# Mutating a minibinder against a Pedobacter DUF695 protein

The target was a DUF695 domain-containing protein from Pedobacter.

Target sequence: MEQNAKGFNADLIAGSNMVMLDYHFVDSGQIRVYQLVRFAPGEGWNVLSNGFLLGSIKKIDEQWTAVNGEELSVERVLNIGIFIDQQHFNRLPEKIRQKWEDFIEQVIMQTDSEYIIVTRAGINFTAFKRFFTEYIGNLVEDDWAVEFKVYNADFDDDFVVRVF

Starting binder sequence: SVSPGLRRARREALELLRENERRAASDDISNEEKVELIENVQLLKPLLEMLLESDEPSGTFSVADANGRVVFRITYVDEQ

Here is the predicted structure of the unmutated complex.
Amino acid sequence: MEQNAKGFNADLIAGSNMVMLDYHFVDSGQIRVYQLVRFAPGEGWNVLSNGFLLGSIKKIDEQWTAVNGEELSVERVLNIGIFIDQQHFNRLPEKIRQKWEDFIEQVIMQTDSEYIIVTRAGINFTAFKRFFTEYIGNLVEDDWAVEFKVYNADFDDDFVVRVF
Amino acid sequence: SVSPGLRRARREALELLRENERRAASDDISNEEKVELIENVQLLKPLLEMLLESDEPSGTFSVADANGRVVFRITYVDEQ
């Protein structure tokens, strides 16, 4: 058992959420869709097609490169990377966790416009509602409306905030 | 108010989601296992949402994969 935890818990730090993006492109006159999946900031992105993992890509020294992916052409890796770089909401779950690390247990990105947030046990939920509602708009950079459904740790109280 | 059984089911769904995310992020699993865990997370998100939107004191919620096979099922009962 680890000594001297100082009130910190690895579970608290490791609570970042899976982010998934749908990447659409035209290939030989057909619309194709890849799912792009990242688990933590700074990790690479997994590229999936119809449930098959095609490979992984990562931005290294400002260049998007394939880490594991013989099936991903250089052109495809570049275009996916450009798409990822344009998605400001990619960083929203981690911004939220960093801002309220002492209050939030989990941030779940349901879609690019819908988030579920679960607070830690023992926090003042009424106070958090005020802080979150007043500040969250400063973290949202996207041009579309984003909805946050916020639950306390016991799942017996909640509120909704919409940012336009 | 939300029944104790429903609250526990919500907590269980959240913990299952977290566990599948942690496993999917590990570096030492096969590609096939990673794909399965990613798919599990995508099924667990709507499962959690169904539990969060329910006010029934007891019930069963399930989610199925693309083939119609149930992958997750959570049953909860109203405690007396």

All structures and binding outcomes described here were predicted by computation, not measured.

## Step 1: E12→R/L14→F/R73→E

In the binder's first helix, L14 lay against target Q106, V118 and F155, while binder E12 and R73 made no lasting contact. The triple mutant was a better predicted binder and became the current lead. F14 kept the leucine's partners and added target E105 and I108. Its larger ring probably covered this patch more fully, although the other two mutations, still without contacts, may have contributed.

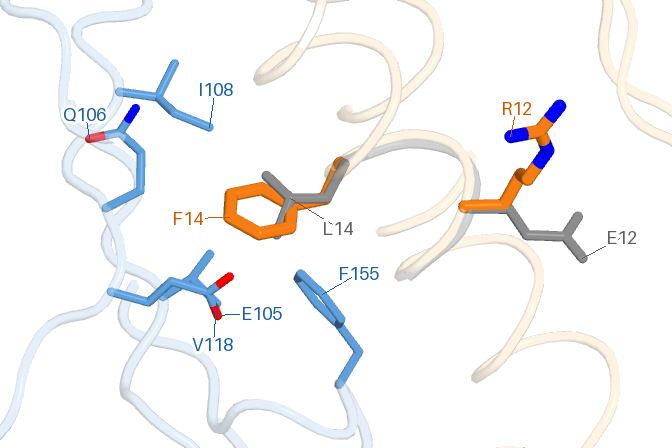
L14→F and E12→R, with old side chains gray, new ones orange, and target E105, Q106, I108, V118 and F155 blue. Here and below, any dashes link polar atoms that lie close in one sampled model; the text goes by what most predictions agree on, which may be fewer bonds.

## Step 2: R10→M/N31→Y/E53→T

Binder R10 rested on target F155 and hydrogen-bonded to its backbone. In the second helix, N31 had no steady partner and E53 grazed target K149. This variant was inferior by the score and was dropped. Y31 reached target L53, but T53 engaged nothing, and M10 touched F155 without the hydrogen bond. Losing that bond, which a methionine side chain cannot donate, was one plausible cost.

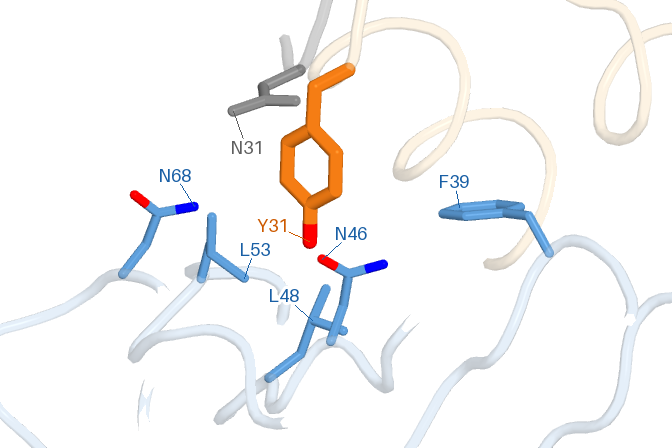
N31→Y with target F39, N46, L48, L53 and N68.

## Step 3: N31→D

Binder N31, which lacked a stable contact, was mutated alone to its acidic counterpart. The design was predicted to bind better, and the mutation was carried forward. D31 settled against target L53, while binder E21 gained contact with target N17 and a hydrogen bond to target Q106. Since leucine offers a carboxylate no polar partner, the benefit may have come indirectly, through the seating of the helices.

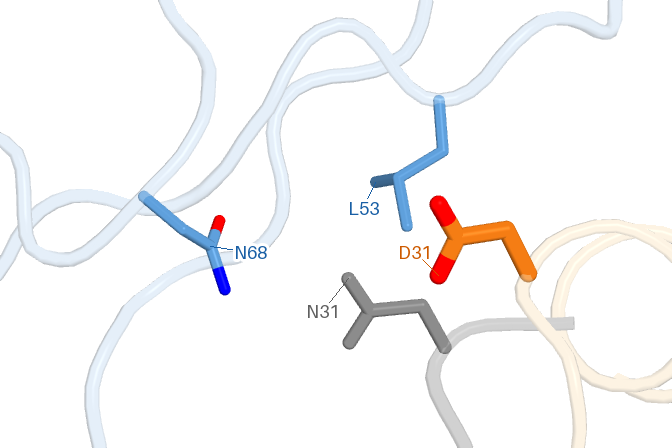
N31→D beside target L53 and N68.

## Step 4: K45→T

K45, in the second helix, lay along target I108 and Q110, hydrogen-bonding to the target's M109 backbone and, through its own backbone, to Q110. By the model, the mutant was far less likely to bind, so lysine stayed. T45 touched only target M20. The short, branched threonine apparently could not replace lysine's reach and hydrogen bonding.

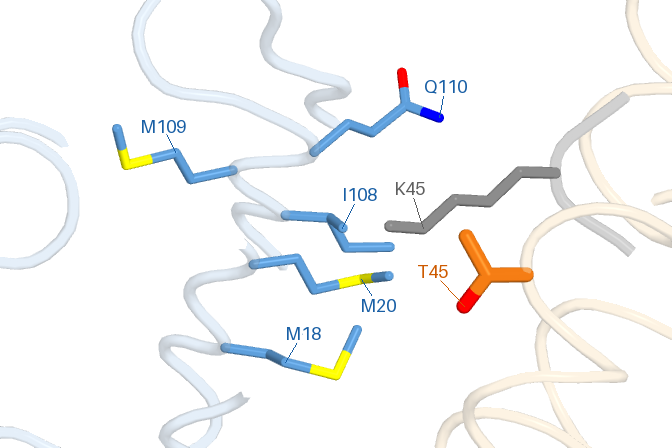
K45→T among target M18, M20, I108, M109 and Q110.

## Step 5: R7→K/A25→V/E39→H

Binder R7 formed a salt bridge with target D156, A25 sat against target F39, and E39 brushed target G51. The combination was a poorer predicted binder and was set aside. K7 preserved the bridge, V25 still met F39, and H39 rested on G51. Such similar contacts did not explain the decline.

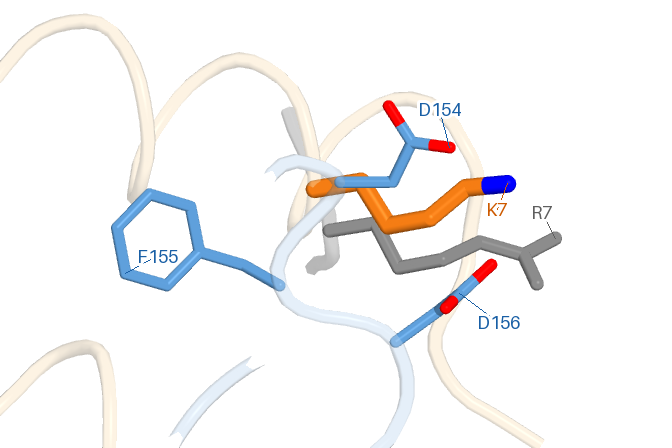
R7→K near target D154, F155 and D156.

## Step 6: E49→Q

E49, in the second helix, hydrogen-bonded to target Q110 and paired with target K149, but also sat near the target's like-charged E114. The mutant was predicted to bind worse than the current lead and was not kept. Q49 retained the hydrogen bond, yet K149 lost its salt bridges to both binder positions 49 and 53. That loss probably outweighed any relief from repulsion.

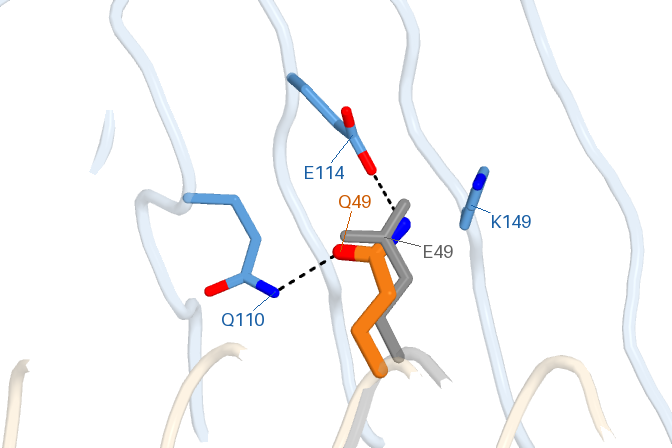
E49→Q with target Q110, E114 and K149.

## Step 7: E49→R

The same glutamate, beside target Q110, E114 and K149, was next replaced with a positive residue. By the score this was inferior, leaving the current lead unchanged. R49 formed a salt bridge with E114 but gave up Q110 and K149. The new attraction seemingly did not repay those losses.

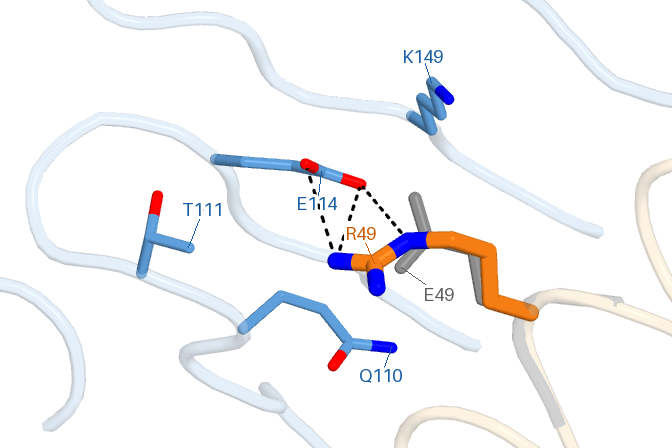
E49→R with target Q110, T111, E114 and K149.

## Step 8: E32→R/K34→F/E49→Q/E53→D

Along the second helix, E32 had no steady partner and K34 only skimmed target F39, N46 and L53. Binder E49 and E53 both paired with target K149, and E49 also bonded to target Q110. The variant was more likely to bind, by the model, and became the current lead.

F34 nestled against target F39, N46, L48 and L53, Q49 held Q110, D53 bridged to K149, and R32 stayed free. An aromatic ring plausibly suited that largely hydrophobic patch. E49→Q, unfavorable alone, may have been tolerated because D53 kept K149 paired, but the individual contributions were not separated.

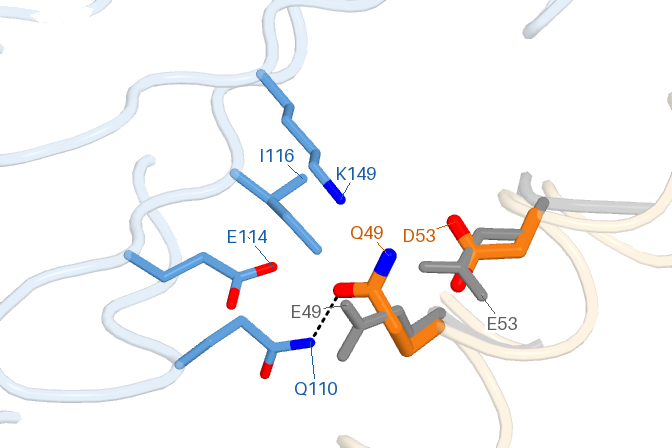
E49→Q and E53→D with target Q110, E114, I116 and K149.

## Step 9: F14→S/R18→K/E21→L/R22→F

On the first helix, F14 covered the patch around target I108 and V118, R18 paired with target E105, E21 touched target M18, and R22 touched target D11. The result, a much poorer predicted binder, was discarded. K18 kept the salt bridge, and L21 and F22 added target G15 and A10, respectively. S14 hydrogen-bonded to target Q106 but left I108 and V118, while binder R11 traded its bonds to target E105 and A153 for a bridge to D154. Lost hydrophobic coverage was a likely contributor.

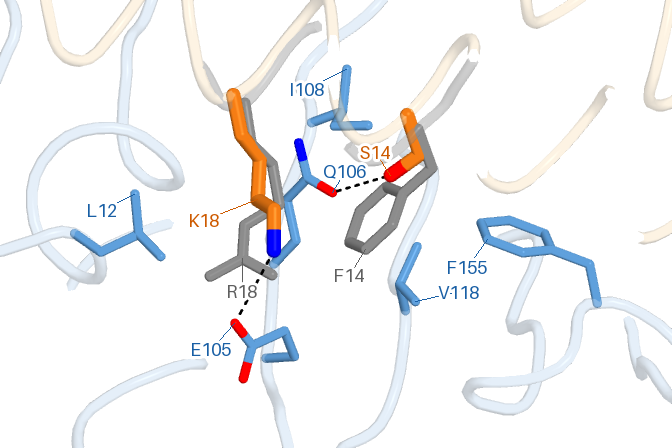
F14→S and R18→K with target E105, Q106, I108, V118 and F155.

## Step 10: I38→F

I38, in the second helix, sat against target V37 and L48. With phenylalanine there, the design was predicted to bind far worse, and isoleucine was retained. The ring additionally reached target M18, M20 and Q35, but binder R18 lost target Q106 and binder V35 lost target G51. Extra bulk at an already filled site may have disturbed the fit elsewhere.

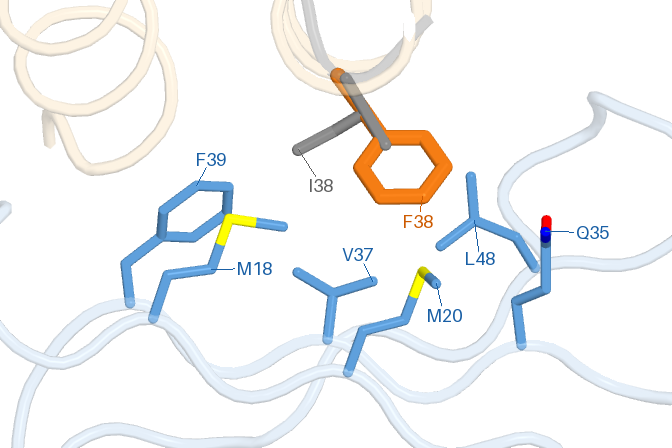
I38→F among target M18, M20, Q35, V37, F39 and L48.

## Step 11: R11→N/R18→I/R22→H/L52→Y

Binder R11 and R18 both formed salt bridges with target E105, R22 touched target D11, and L52 fitted against target I116, Y151 and F155. This set was far inferior by the score and was rejected. The binder could not be placed reliably, so its new contacts were unknown. Removing both bridges, or crowding a hydrophobic site with tyrosine, could have been responsible.

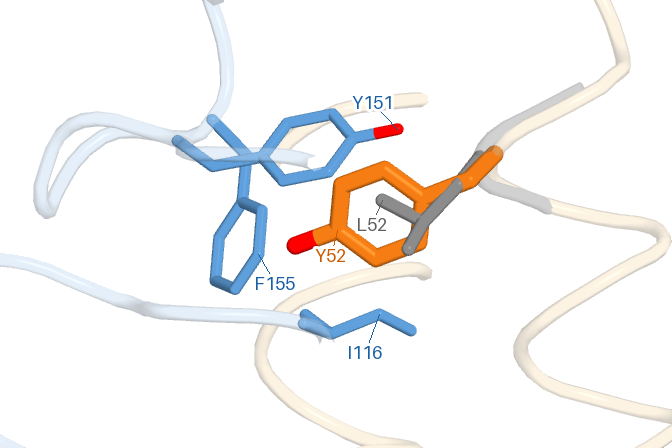
L52→Y, laid onto the earlier design's pose, with target I116, Y151 and F155.

## Step 12: D31→I

Binder D31 rested on target L53. Isoleucine in its place made the design much less likely to bind, by the model, so aspartate stayed. Although hydrophobic, I31 hardly reached L53; binder F34 also lost L53 and gained target V37. The branched side chain may have unsettled local packing, though the contacts did not fully explain the preference for aspartate.

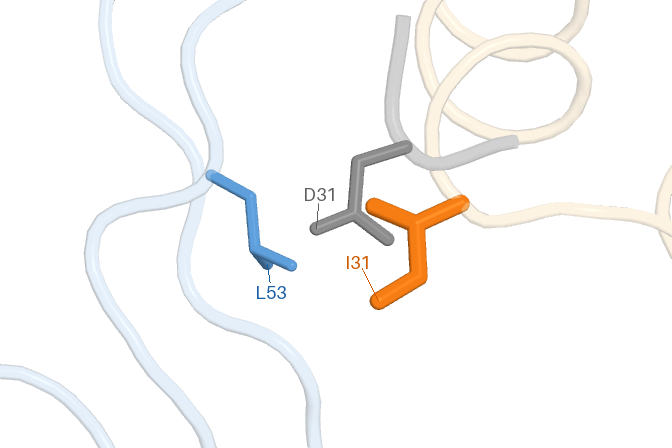
D31→I beside target L53.

## Step 13: F34→E

Binder F34 lay against target F39, N46, L48 and L53. The glutamate variant was a far poorer predicted binder and was not adopted. E34 hydrogen-bonded to N46 but lost the hydrophobic contacts. This single mutation suggested that a charged group was no substitute for a ring covering that nonpolar surface.

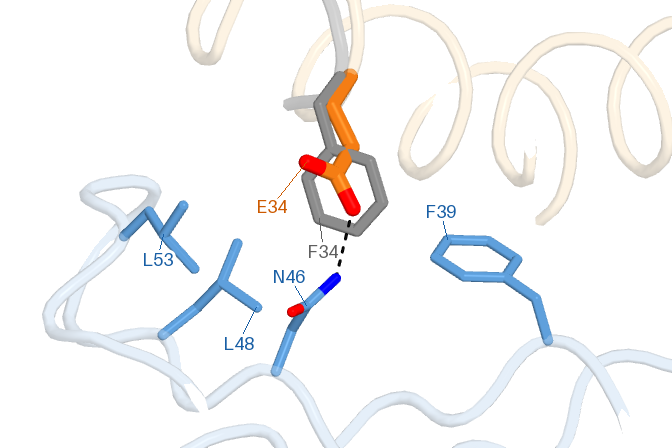
F34→E with target F39, N46, L48 and L53.

## Step 14: R11→L/F14→Q/R18→D/D31→V

Binder R11 and R18 paired with target E105, F14 between them covered target I108, V118 and F155, and D31 met target L53. The mutant was predicted to bind much worse, and the current lead stood. No dependable binding arrangement emerged. Plausibly, losing the ring and both positive charges, while placing an acid near E105, undermined the first helix's hold.

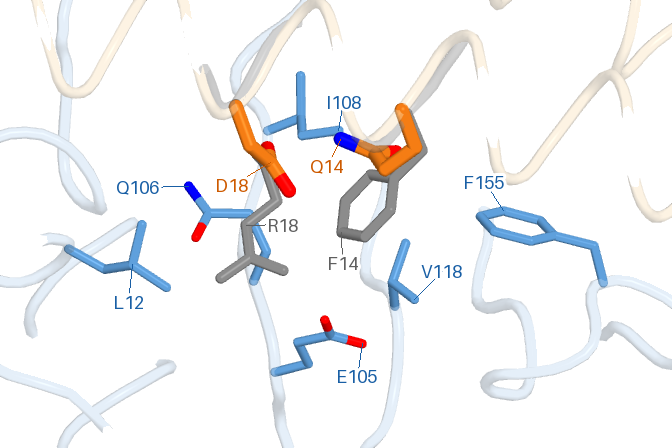
F14→Q and R18→D, superimposed on the earlier design's pose, with target E105, Q106, I108, V118 and F155.

## Step 15: R7→K/R18→Q/V35→F/Q49→E

Binder R7 and R18 paired with target D156 and E105, respectively; V35 lay on target G51, F52 and L53; and Q49 hydrogen-bonded to target Q110. Far inferior by the score, the variant was abandoned. K7 kept its bridge, but Q18 lost the one to E105, F35 retained only G51, and E49 sat near the target's acidic E114. The binder shifted, drawing its D31 and F34 away from L53, perhaps because the new ring was too bulky.

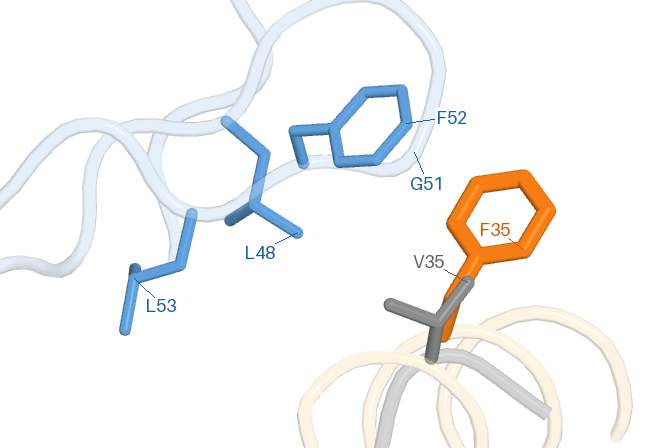
V35→F with target L48, G51, F52 and L53.

## Step 16: R10→L/R11→E/L52→V

All three original residues touched target F155. R10 also bonded to its backbone, R11 engaged target E105 and the A153 backbone, and L52 met target I116 and Y151. By the model, this design was far less likely to bind, and it was not kept. Its placement was too uncertain to assign contacts. Repulsion from E105, lost backbone bonds and a shorter side chain at binder position 52 were all possible causes.

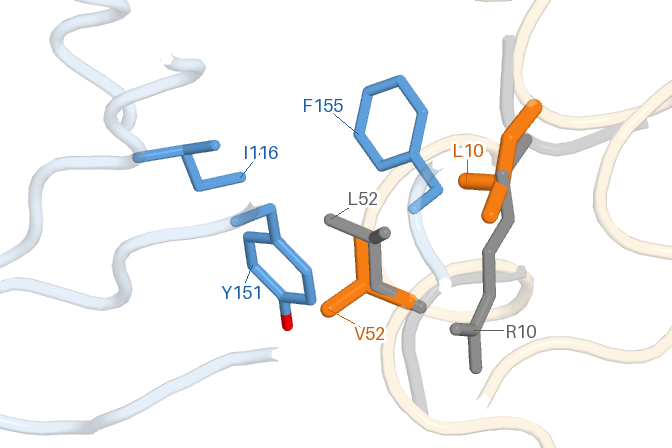
L52→V and R10→L, overlaid on the earlier design's pose, with target I116, Y151 and F155.

## The resulting design and the target's preferences

The best design came from step 8 and carried E12→R/L14→F/N31→D/E32→R/K34→F/E49→Q/E53→D/R73→E. It was a far better predicted binder than the starting design, with a confidently modelled interface.

Final binder sequence: SVSPGLRRARRRAFELLRENERRAASDDISDREFVELIENVQLLKPLLQMLLDSDEPSGTFSVADANGRVVFEITYVDEQ

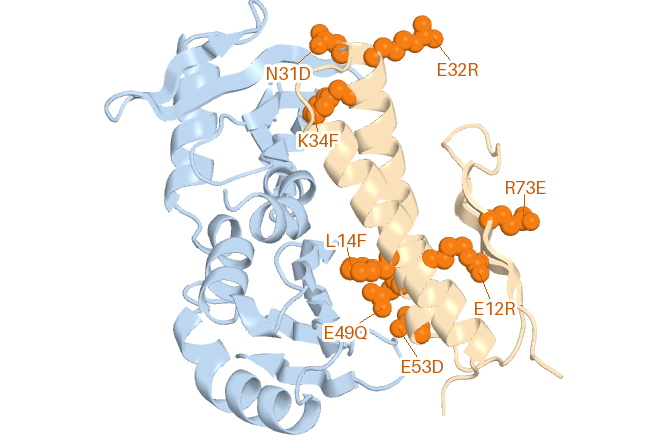
The final complex, with the target pale blue, the binder pale orange and side chains that differ from the start as orange spheres.

The predictions favored aromatic rings at two binder positions: F14 over target I108, V118 and F155, and F34 over target F39, L48 and L53. Aliphatic binder residues V35, I38 and L52 supplied further packing, and position 38 preferred isoleucine to a larger ring. At binder position 31, aspartate was favored over both asparagine and isoleucine.

Around this packing, the favored design offered positive R11 and R18 to target E105, R7 to target D156, and acidic D53 to target K149. The long donors R10 and K45 reached the target backbone at F155 and M109, and neutral Q49 bonded to target Q110.

Single mutations argued against threonine at binder position 45, an acid at 34, extra bulk at 38, and removing the acid at 49 without accompanying changes. Combined mutations also warned against stripping the first helix of its ring and arginines, although they did not establish which loss mattered most.